How does a small protein grip a helical surface where greasy methionine, leucine and phenylalanine side chains lie among charged and polar ones? It has to cover the former without stranding the latter away from water. That is the problem posed by this site on glutamyl-tRNA(Gln) amidotransferase subunit E from Acidaminococcaceae.

The target sequence is: MSIKDLLTADMKQAMRDRESGKLALGVIRMARSNIRNIEIDDKKDLSDDEVMAVLMKEVKMRQDSIEEFKKAGRVELVEQNEKEIAVLQKYLPQQLSDEELKALVQEAVTECGATSQKDMGKVMPLVIGKTKGRADGKRINMLVREILK

The starting binder, 68 residues in three helices, is: SEYERVAKLAEEAKKEVAKIDDAKAEFLLKLTEYYLRLAKKADPETKKRFVKKAKAPLKKLQKELASQ

Here is the predicted structure of the unmutated complex.
């Protein structure tokens, strides 16, 4: 079953859920319209990998909005966008927890013998390879800096 | 206000999008509406930034509708 098929099925379920499904429905409809627009422009059906790339961009858009509202102290707006991201993440590779990512950073530090932040150039490629796209680079950089104090 | 001006234009565009079957117009409308929804609830400084973000997809939407 493709991600496009899952999006269609989940859209139908969100419609049946009425009020409790409104947030998910809005997110899924936007994603489906984006996918359809690209398929028409490119005259092709998007693969699951291409669909995931579209969904990742929609997650990034919301993450940028969250950063704006965190700076403004708008907790309600942060939480609303986090719920929208959670809808999209259902279709994406599960992201690593902080604990899982920290363990991978520790492995990389041990493997290359890193002892300080001067070793960032050795550590970063190893961690990026170990995460396999399940953590963004800013998040990885922060944890490596923290561990290599 | 600039928010009210842009929101009115988006509502007008929404009526035109409803009359056609155009996936690009639908996506551009939803992207415009996303930023306007956030702008509506934001403090004045943040509102200006999200209204600005809404303007680009709205302009593209207006061009798409005009090409019908």
């Amino acid at each position: 079953m493709s991600i496009k098929d899952l999006l269609t099925a989940d859209m139908k379920q969100a419609m049946r859920d009425r009020e409790s499904g409104k947030l998910a429905l809005g997110v899924i409809r936007m994603a489906r319209s984006n996918i359809r627009n690209i398929e028409i422009d490119d005259k092709k059906d998007l693969s699951d990998d291409e669909v995931m790339a579209v969904l990742m961009k929609e997650v990034k858009m919301r993450q940028d909005s969250i950063e704006e509202f965190k700076k403004a102290g708008r907790v309600e707006l942060v939480e609303q966008n986090e719920k929208e991201i959670a809808v999209l993440q259902k279709y994406l590779p599960q992201q690593l927890s902080d604990e899982e990512l920290k363990a991978l950073v520790q492995e990389a530090v041990t493997e290359c013998g890193a002892t300080s932040q001067k070793d960032m150039g050795k550590v970063m490629p190893l961690v990026i390879g170990k995460t396999k796209g399940r953590a963004d680079g800013k998040r990885i950089n922060m944890l490596v800096r923290e561990i290599l104090k | 206000s600039e928010y009210e001006r842009v929101a009115k234009l988006a509502e007008e565009a929404k009526k035109e999008v409803a009359k056609i079957d155009d996936a690009k117009a639908e996506f551009l409308l939803k992207l415009t509406e996303y930023y306007l929804r956030l702008a509506k609830k934001a403090d004045p400084e943040t509102k200006k930034r999200f209204v600005k973000k809404a303007k680009a997809p709205l302009k593209k939407l207006q061009k798409e509708l005009a090409s019908q």

Every structure and binding effect here, however believable, is computed rather than measured. Each design is compared with the baseline, the best one so far.

What does Phe50→Leu do in the binder's third helix, where the ring rests against target Ser65, Glu68 and Phe69? It brings a large predicted loss. No reliable bound arrangement emerges, perhaps because leucine cannot cover this patch as a broad ring does.

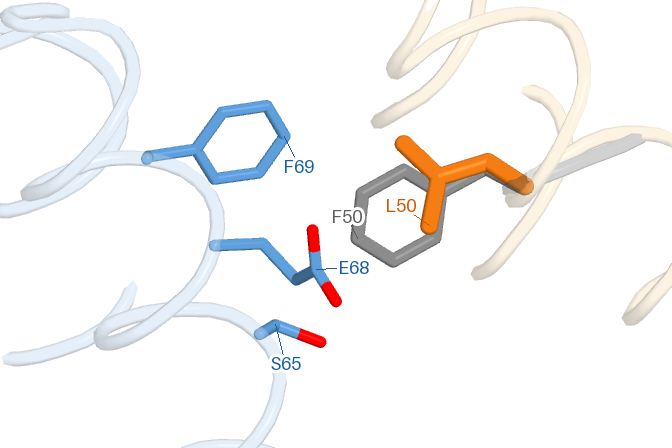
Phe50→Leu is overlaid on the earlier pose near target Ser65, Glu68 and Phe69, with the old side chain gray, the new orange and target residues blue. These views use one predicted model apiece and draw its polar contacts as dashes; some don't hold up in repeat predictions, and the text doesn't count them.

In the second helix, binder Ala23 touches target Arg36 and Asn37, so what comes of Ala23→Thr? It is predicted to be harmless but no improvement, and the baseline stands. Threonine keeps both partners and adds target Ser33, which binder Glu26 gives up, possibly an even trade.

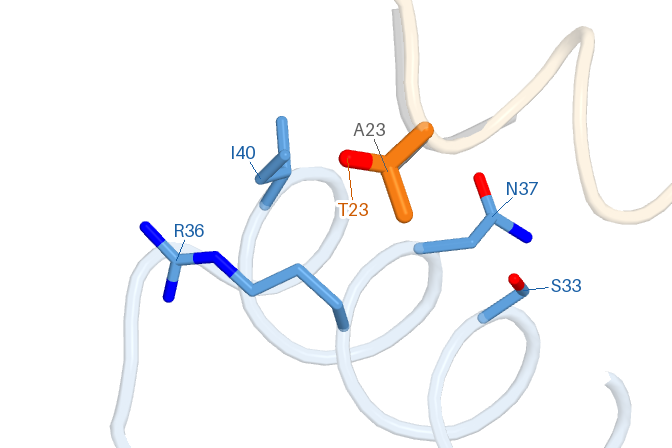
Ala23→Thr appears beside target Ser33, Arg36, Asn37 and Ile40.

Farther along that helix, Tyr34 lies against target Met61 and Arg62 and hydrogen-bonds to Ser65 and Asn81. How does Tyr34→Leu fare? The predicted loss is large, and the binder cannot be placed with confidence. Leucine lacks both ring and hydroxyl, and either could matter.

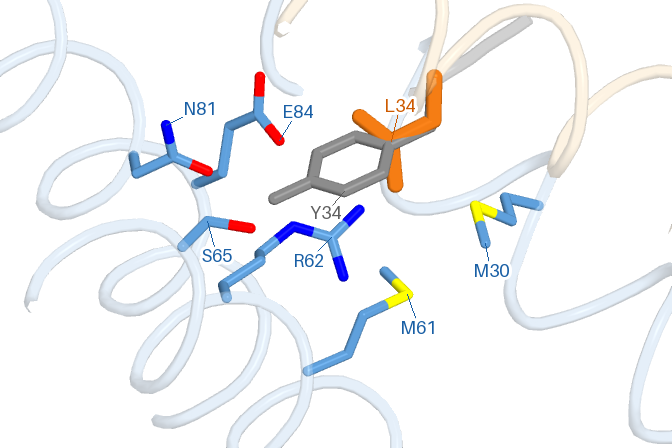
Tyr34→Leu is overlaid on the earlier pose near target Met61, Arg62, Ser65 and Asn81.

What if Lys24→Thr, Leu31→Trp and Thr46→Trp come together, replacing binder residues that touch, respectively, target Asn37, Met30 with Met61, and Phe69? The combination is predicted to be very harmful. It has no dependable pose; two bulky tryptophans may crowd the interface, but no single change can be blamed.

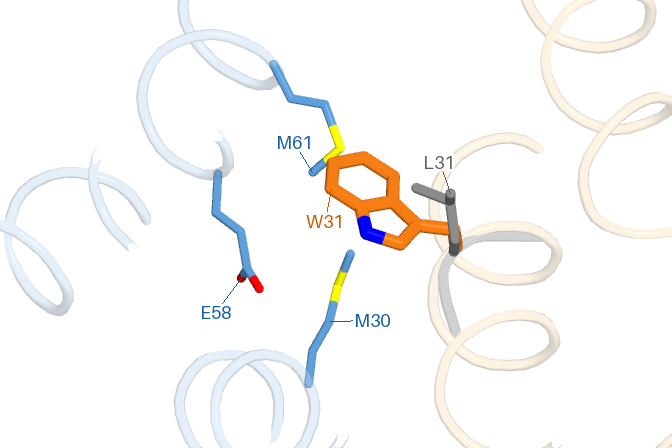
Leu31→Trp is overlaid on the earlier pose near target Met30, Glu58 and Met61.

And Lys55→Gln, at a third-helix position with no lasting target contact? This is a predicted gain, and Gln55 enters the baseline. Glutamine finds no steady partner either, so the contacts do not explain the result.

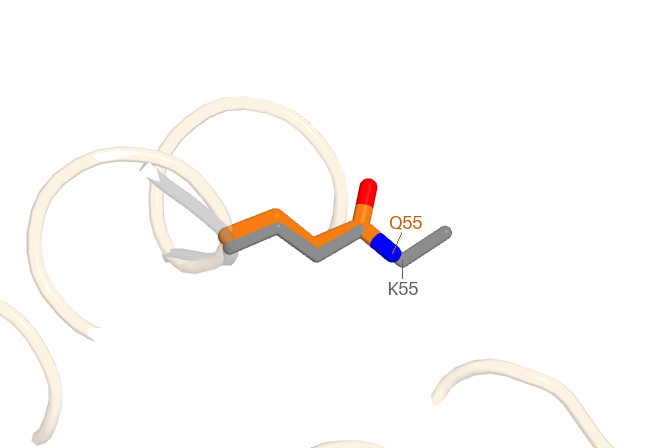
Lys55→Gln is shown with no target residue near enough to draw.

In this baseline, second-helix Glu26 touches target Ser33 and forms a salt bridge with Arg36. What follows from Glu26→His? A large predicted loss follows, with no convincing placement on the target. Giving up a negative charge beside an arginine is a likely cause.

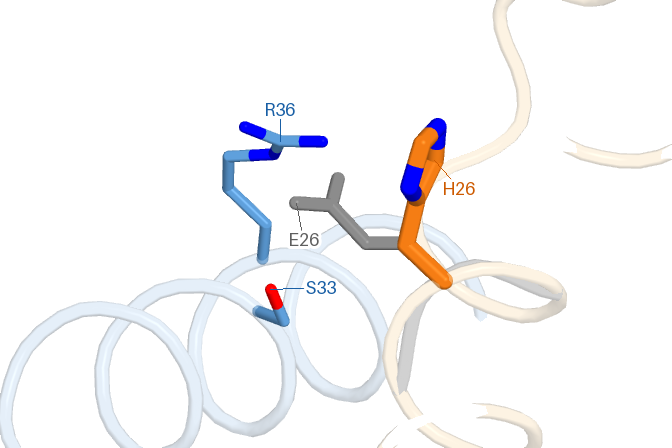
Glu26→His is overlaid on the earlier pose near target Ser33 and Arg36.

Late in the second helix, Leu38 leans on target Phe69. What is the effect of Leu38→Asn? It is predicted to be very harmful. Asparagine still reaches that ring, but in these surroundings its amide may shed water without enough compensation.

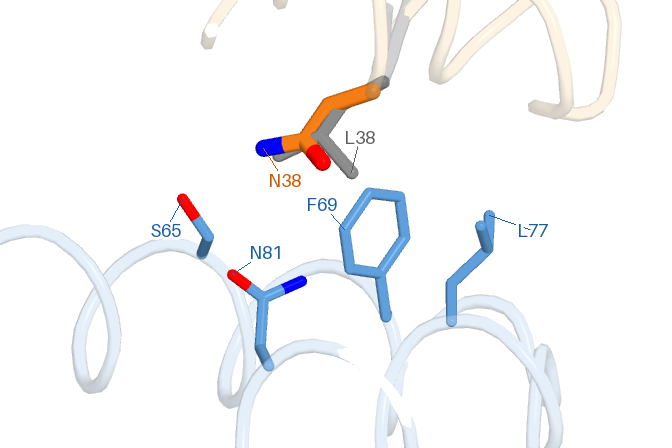
Leu38→Asn appears with target Ser65, Phe69, Leu77 and Asn81.

What about Tyr35→Asp, on the same helix, where the ring meets target Met61? The design suffers a large predicted loss. Its position on the target becomes uncertain, plausibly because a short, charged side chain is a poor companion for methionine.

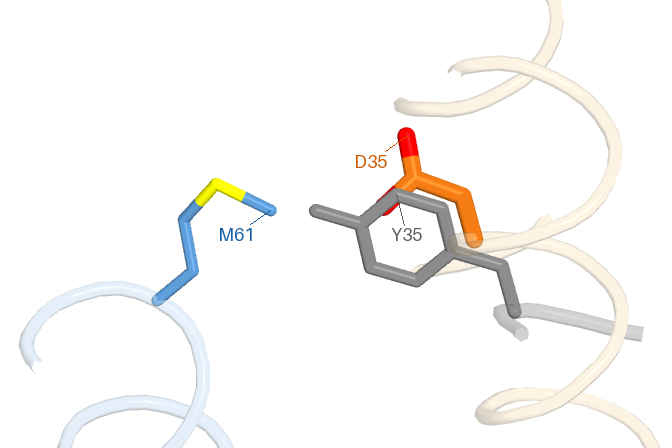
Tyr35→Asp is shown beside target Met61.

How does Tyr34→Gln do, given the tyrosine's contacts with target Met61, Arg62, Ser65 and Asn81? Here too the predicted loss is large, with no trustworthy pose. Since neither greasy leucine nor polar glutamine substitutes, the site probably favors a ring and a hydrogen-bonding group together.

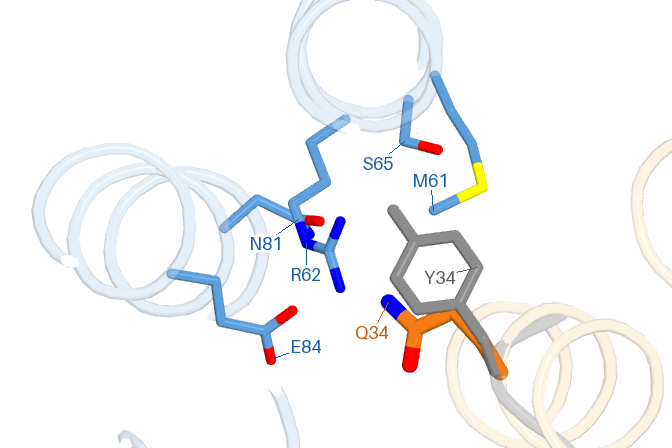
Tyr34→Gln is overlaid on the earlier pose near target Met61, Arg62, Ser65 and Asn81.

In the loop after the binder's second helix, Ala42 only grazes target Phe69 and Arg74. What does Ala42→Leu bring? It is predicted to be harmful. Leucine settles against target Phe69 and Leu77, but binder Thr46 loses its hold on Phe69, which may offset the added packing.

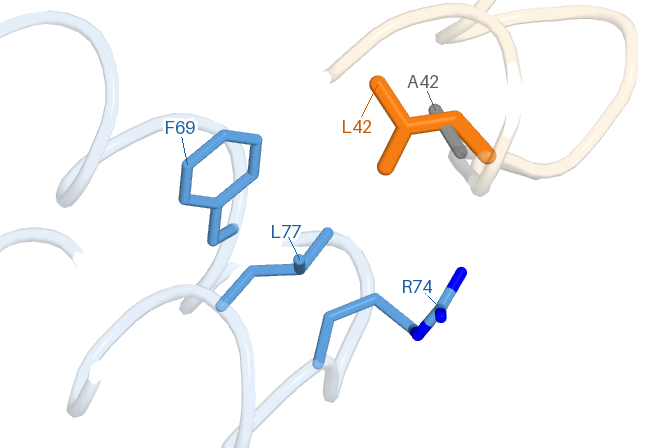
Ala42→Leu appears with target Phe69, Arg74 and Leu77.

What happens when Phe50→Val replaces the binder ring that spans target Ser65, Glu68 and Phe69? The result is a large predicted loss. Valine retains only Phe69, and a new salt bridge from binder Lys53 to target Glu68 does not make up the difference. As with leucine, lost aromatic surface seems responsible.

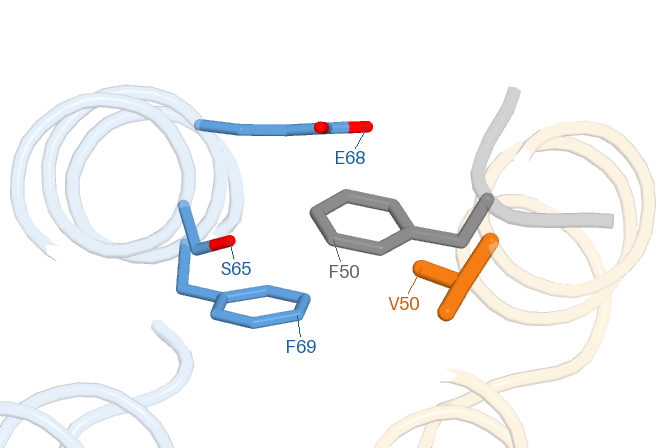
Phe50→Val is shown with target Ser65, Glu68 and Phe69.

Next door, binder Arg49 forms a salt bridge with target Glu68. Where does Arg49→Gly lead? It is predicted to be strongly harmful. Glycine makes no steady contact, and besides removing the charge pair it may loosen the third helix.

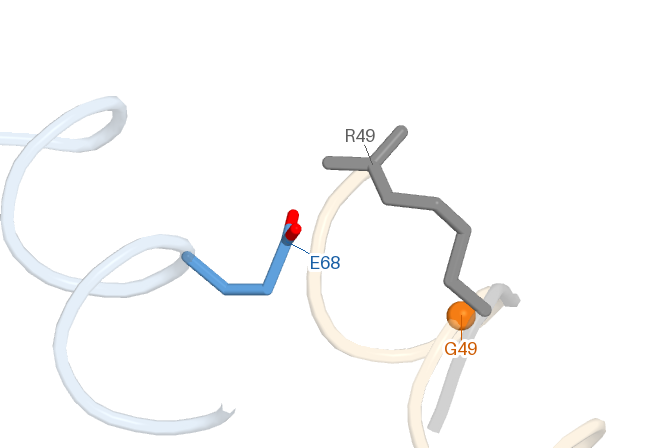
Arg49→Gly appears near target Glu68.

Suppose Glu11→Lys in the first helix joins Leu38→Asn and Gln55→Lys, with only the leucine in steady contact, at target Phe69. What then? The predicted loss is large. Asn38 touches target Phe69 and hydrogen-bonds to Ser65, while neither lysine finds a lasting partner. Earlier designs cast suspicion on both Asn38 and the return to Lys55, but the three effects cannot be separated here.

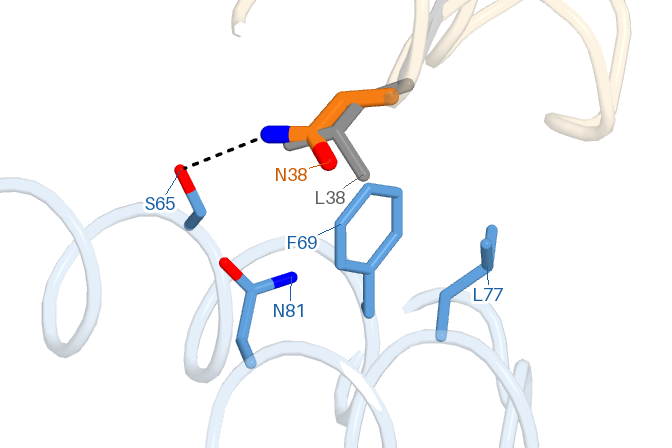
Leu38→Asn is drawn among target Ser65, Phe69, Leu77 and Asn81.

How does the third helix take Thr46→Met, where threonine touches target Phe69? This change is predicted to be very harmful. Methionine reaches target Glu68 and Ala72 as well as Phe69, so the contacts offer no clear explanation; touching more need not mean fitting better.

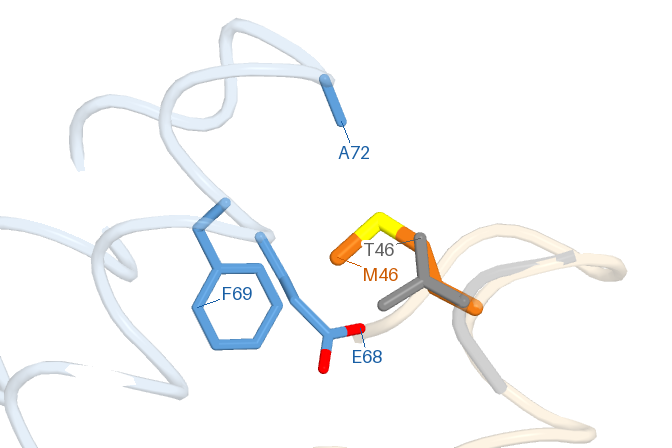
Thr46→Met appears with target Glu68, Phe69 and Ala72.

Binder Asp22, in a loop, has no steady partner, second-helix Lys30 lies against target Arg29 and Met30, and binder Ala42 brushes target Phe69 and Arg74. What do Asp22→Ser, Lys30→Leu and Ala42→Leu do together? They give a predicted gain, and all join the baseline. Ser22 stays unengaged, Leu30 keeps the lysine's partners, and Leu42 meets target Phe69 and Leu77. Binder Glu26 gains a salt bridge to target Arg29, while binder Leu31 and Thr46 lose target Met30 and Phe69, respectively. Removing a positive charge beside Arg29 may help, but no change can claim the credit, and Leu42 alone is a predicted loss.

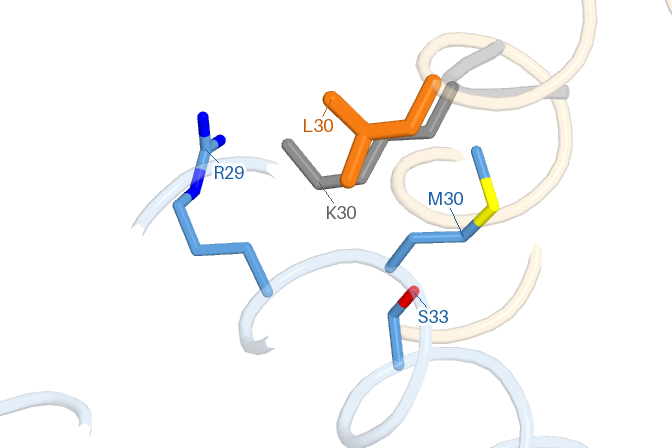
Lys30→Leu is shown with target Arg29, Met30 and Ser33.

On this baseline, what does Leu38→Asn do, with the leucine still against target Phe69? It is predicted to be helpful and is kept. Asparagine holds that contact and hydrogen-bonds to target Asn81, while binder Lys41 loses touch with target Leu77. That hydrogen bond is absent from both earlier Asn38 designs, so the new surroundings, perhaps nearby Leu42, may position the amide to repay the cost of leaving water.

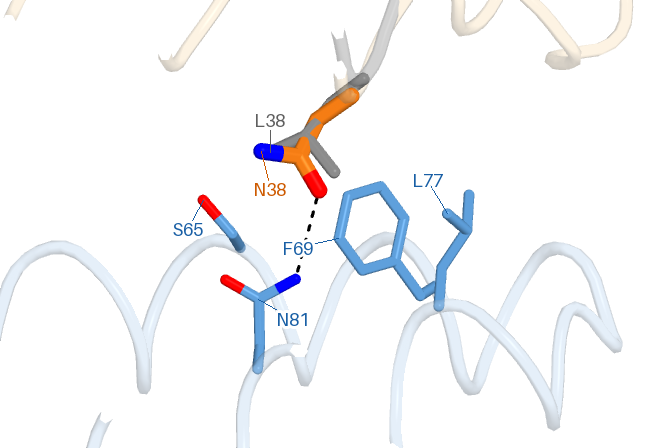
Leu38→Asn appears beside target Ser65, Phe69, Leu77 and Asn81.

This design is the best overall, a large predicted gain over the start with a confidently modelled interface. It carries Asp22→Ser, Lys30→Leu, Leu38→Asn, Ala42→Leu and Lys55→Gln.

Its sequence is: SEYERVAKLAEEAKKEVAKIDSAKAEFLLLLTEYYLRNAKKLDPETKKRFVKKAQAPLKKLQKELASQ

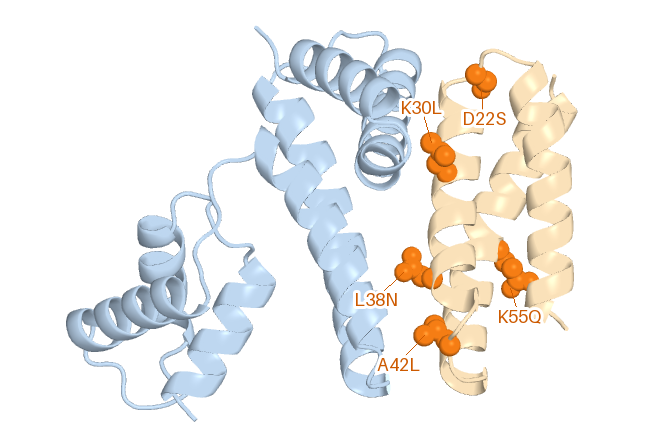
The whole final complex shows the target in pale blue and the binder in pale orange, with side chains that differ from the start as orange spheres.

What, then, does this target want? The predictions favor aromatic side chains on the binder's second and third helices: Tyr34 bonding to target Ser65 and Asn81, Tyr35 against target Met61, and Phe50 against target Phe69. They also favor complementary charges, with binder Glu26 near target Arg29 and binder Arg49 opposite target Glu68.

Elsewhere the preference depends on company. Binder Leu30 and Leu42 are favored as a set with Ser22, and Asn38 only in that setting, where it bonds to target Asn81. Binder Gln55 is favored without any steady contact. The predictions argue against shrinking the aromatic residues, breaking those charge pairs or adding bulk at binder position 46, and against assuming that a change behaves alike in every design.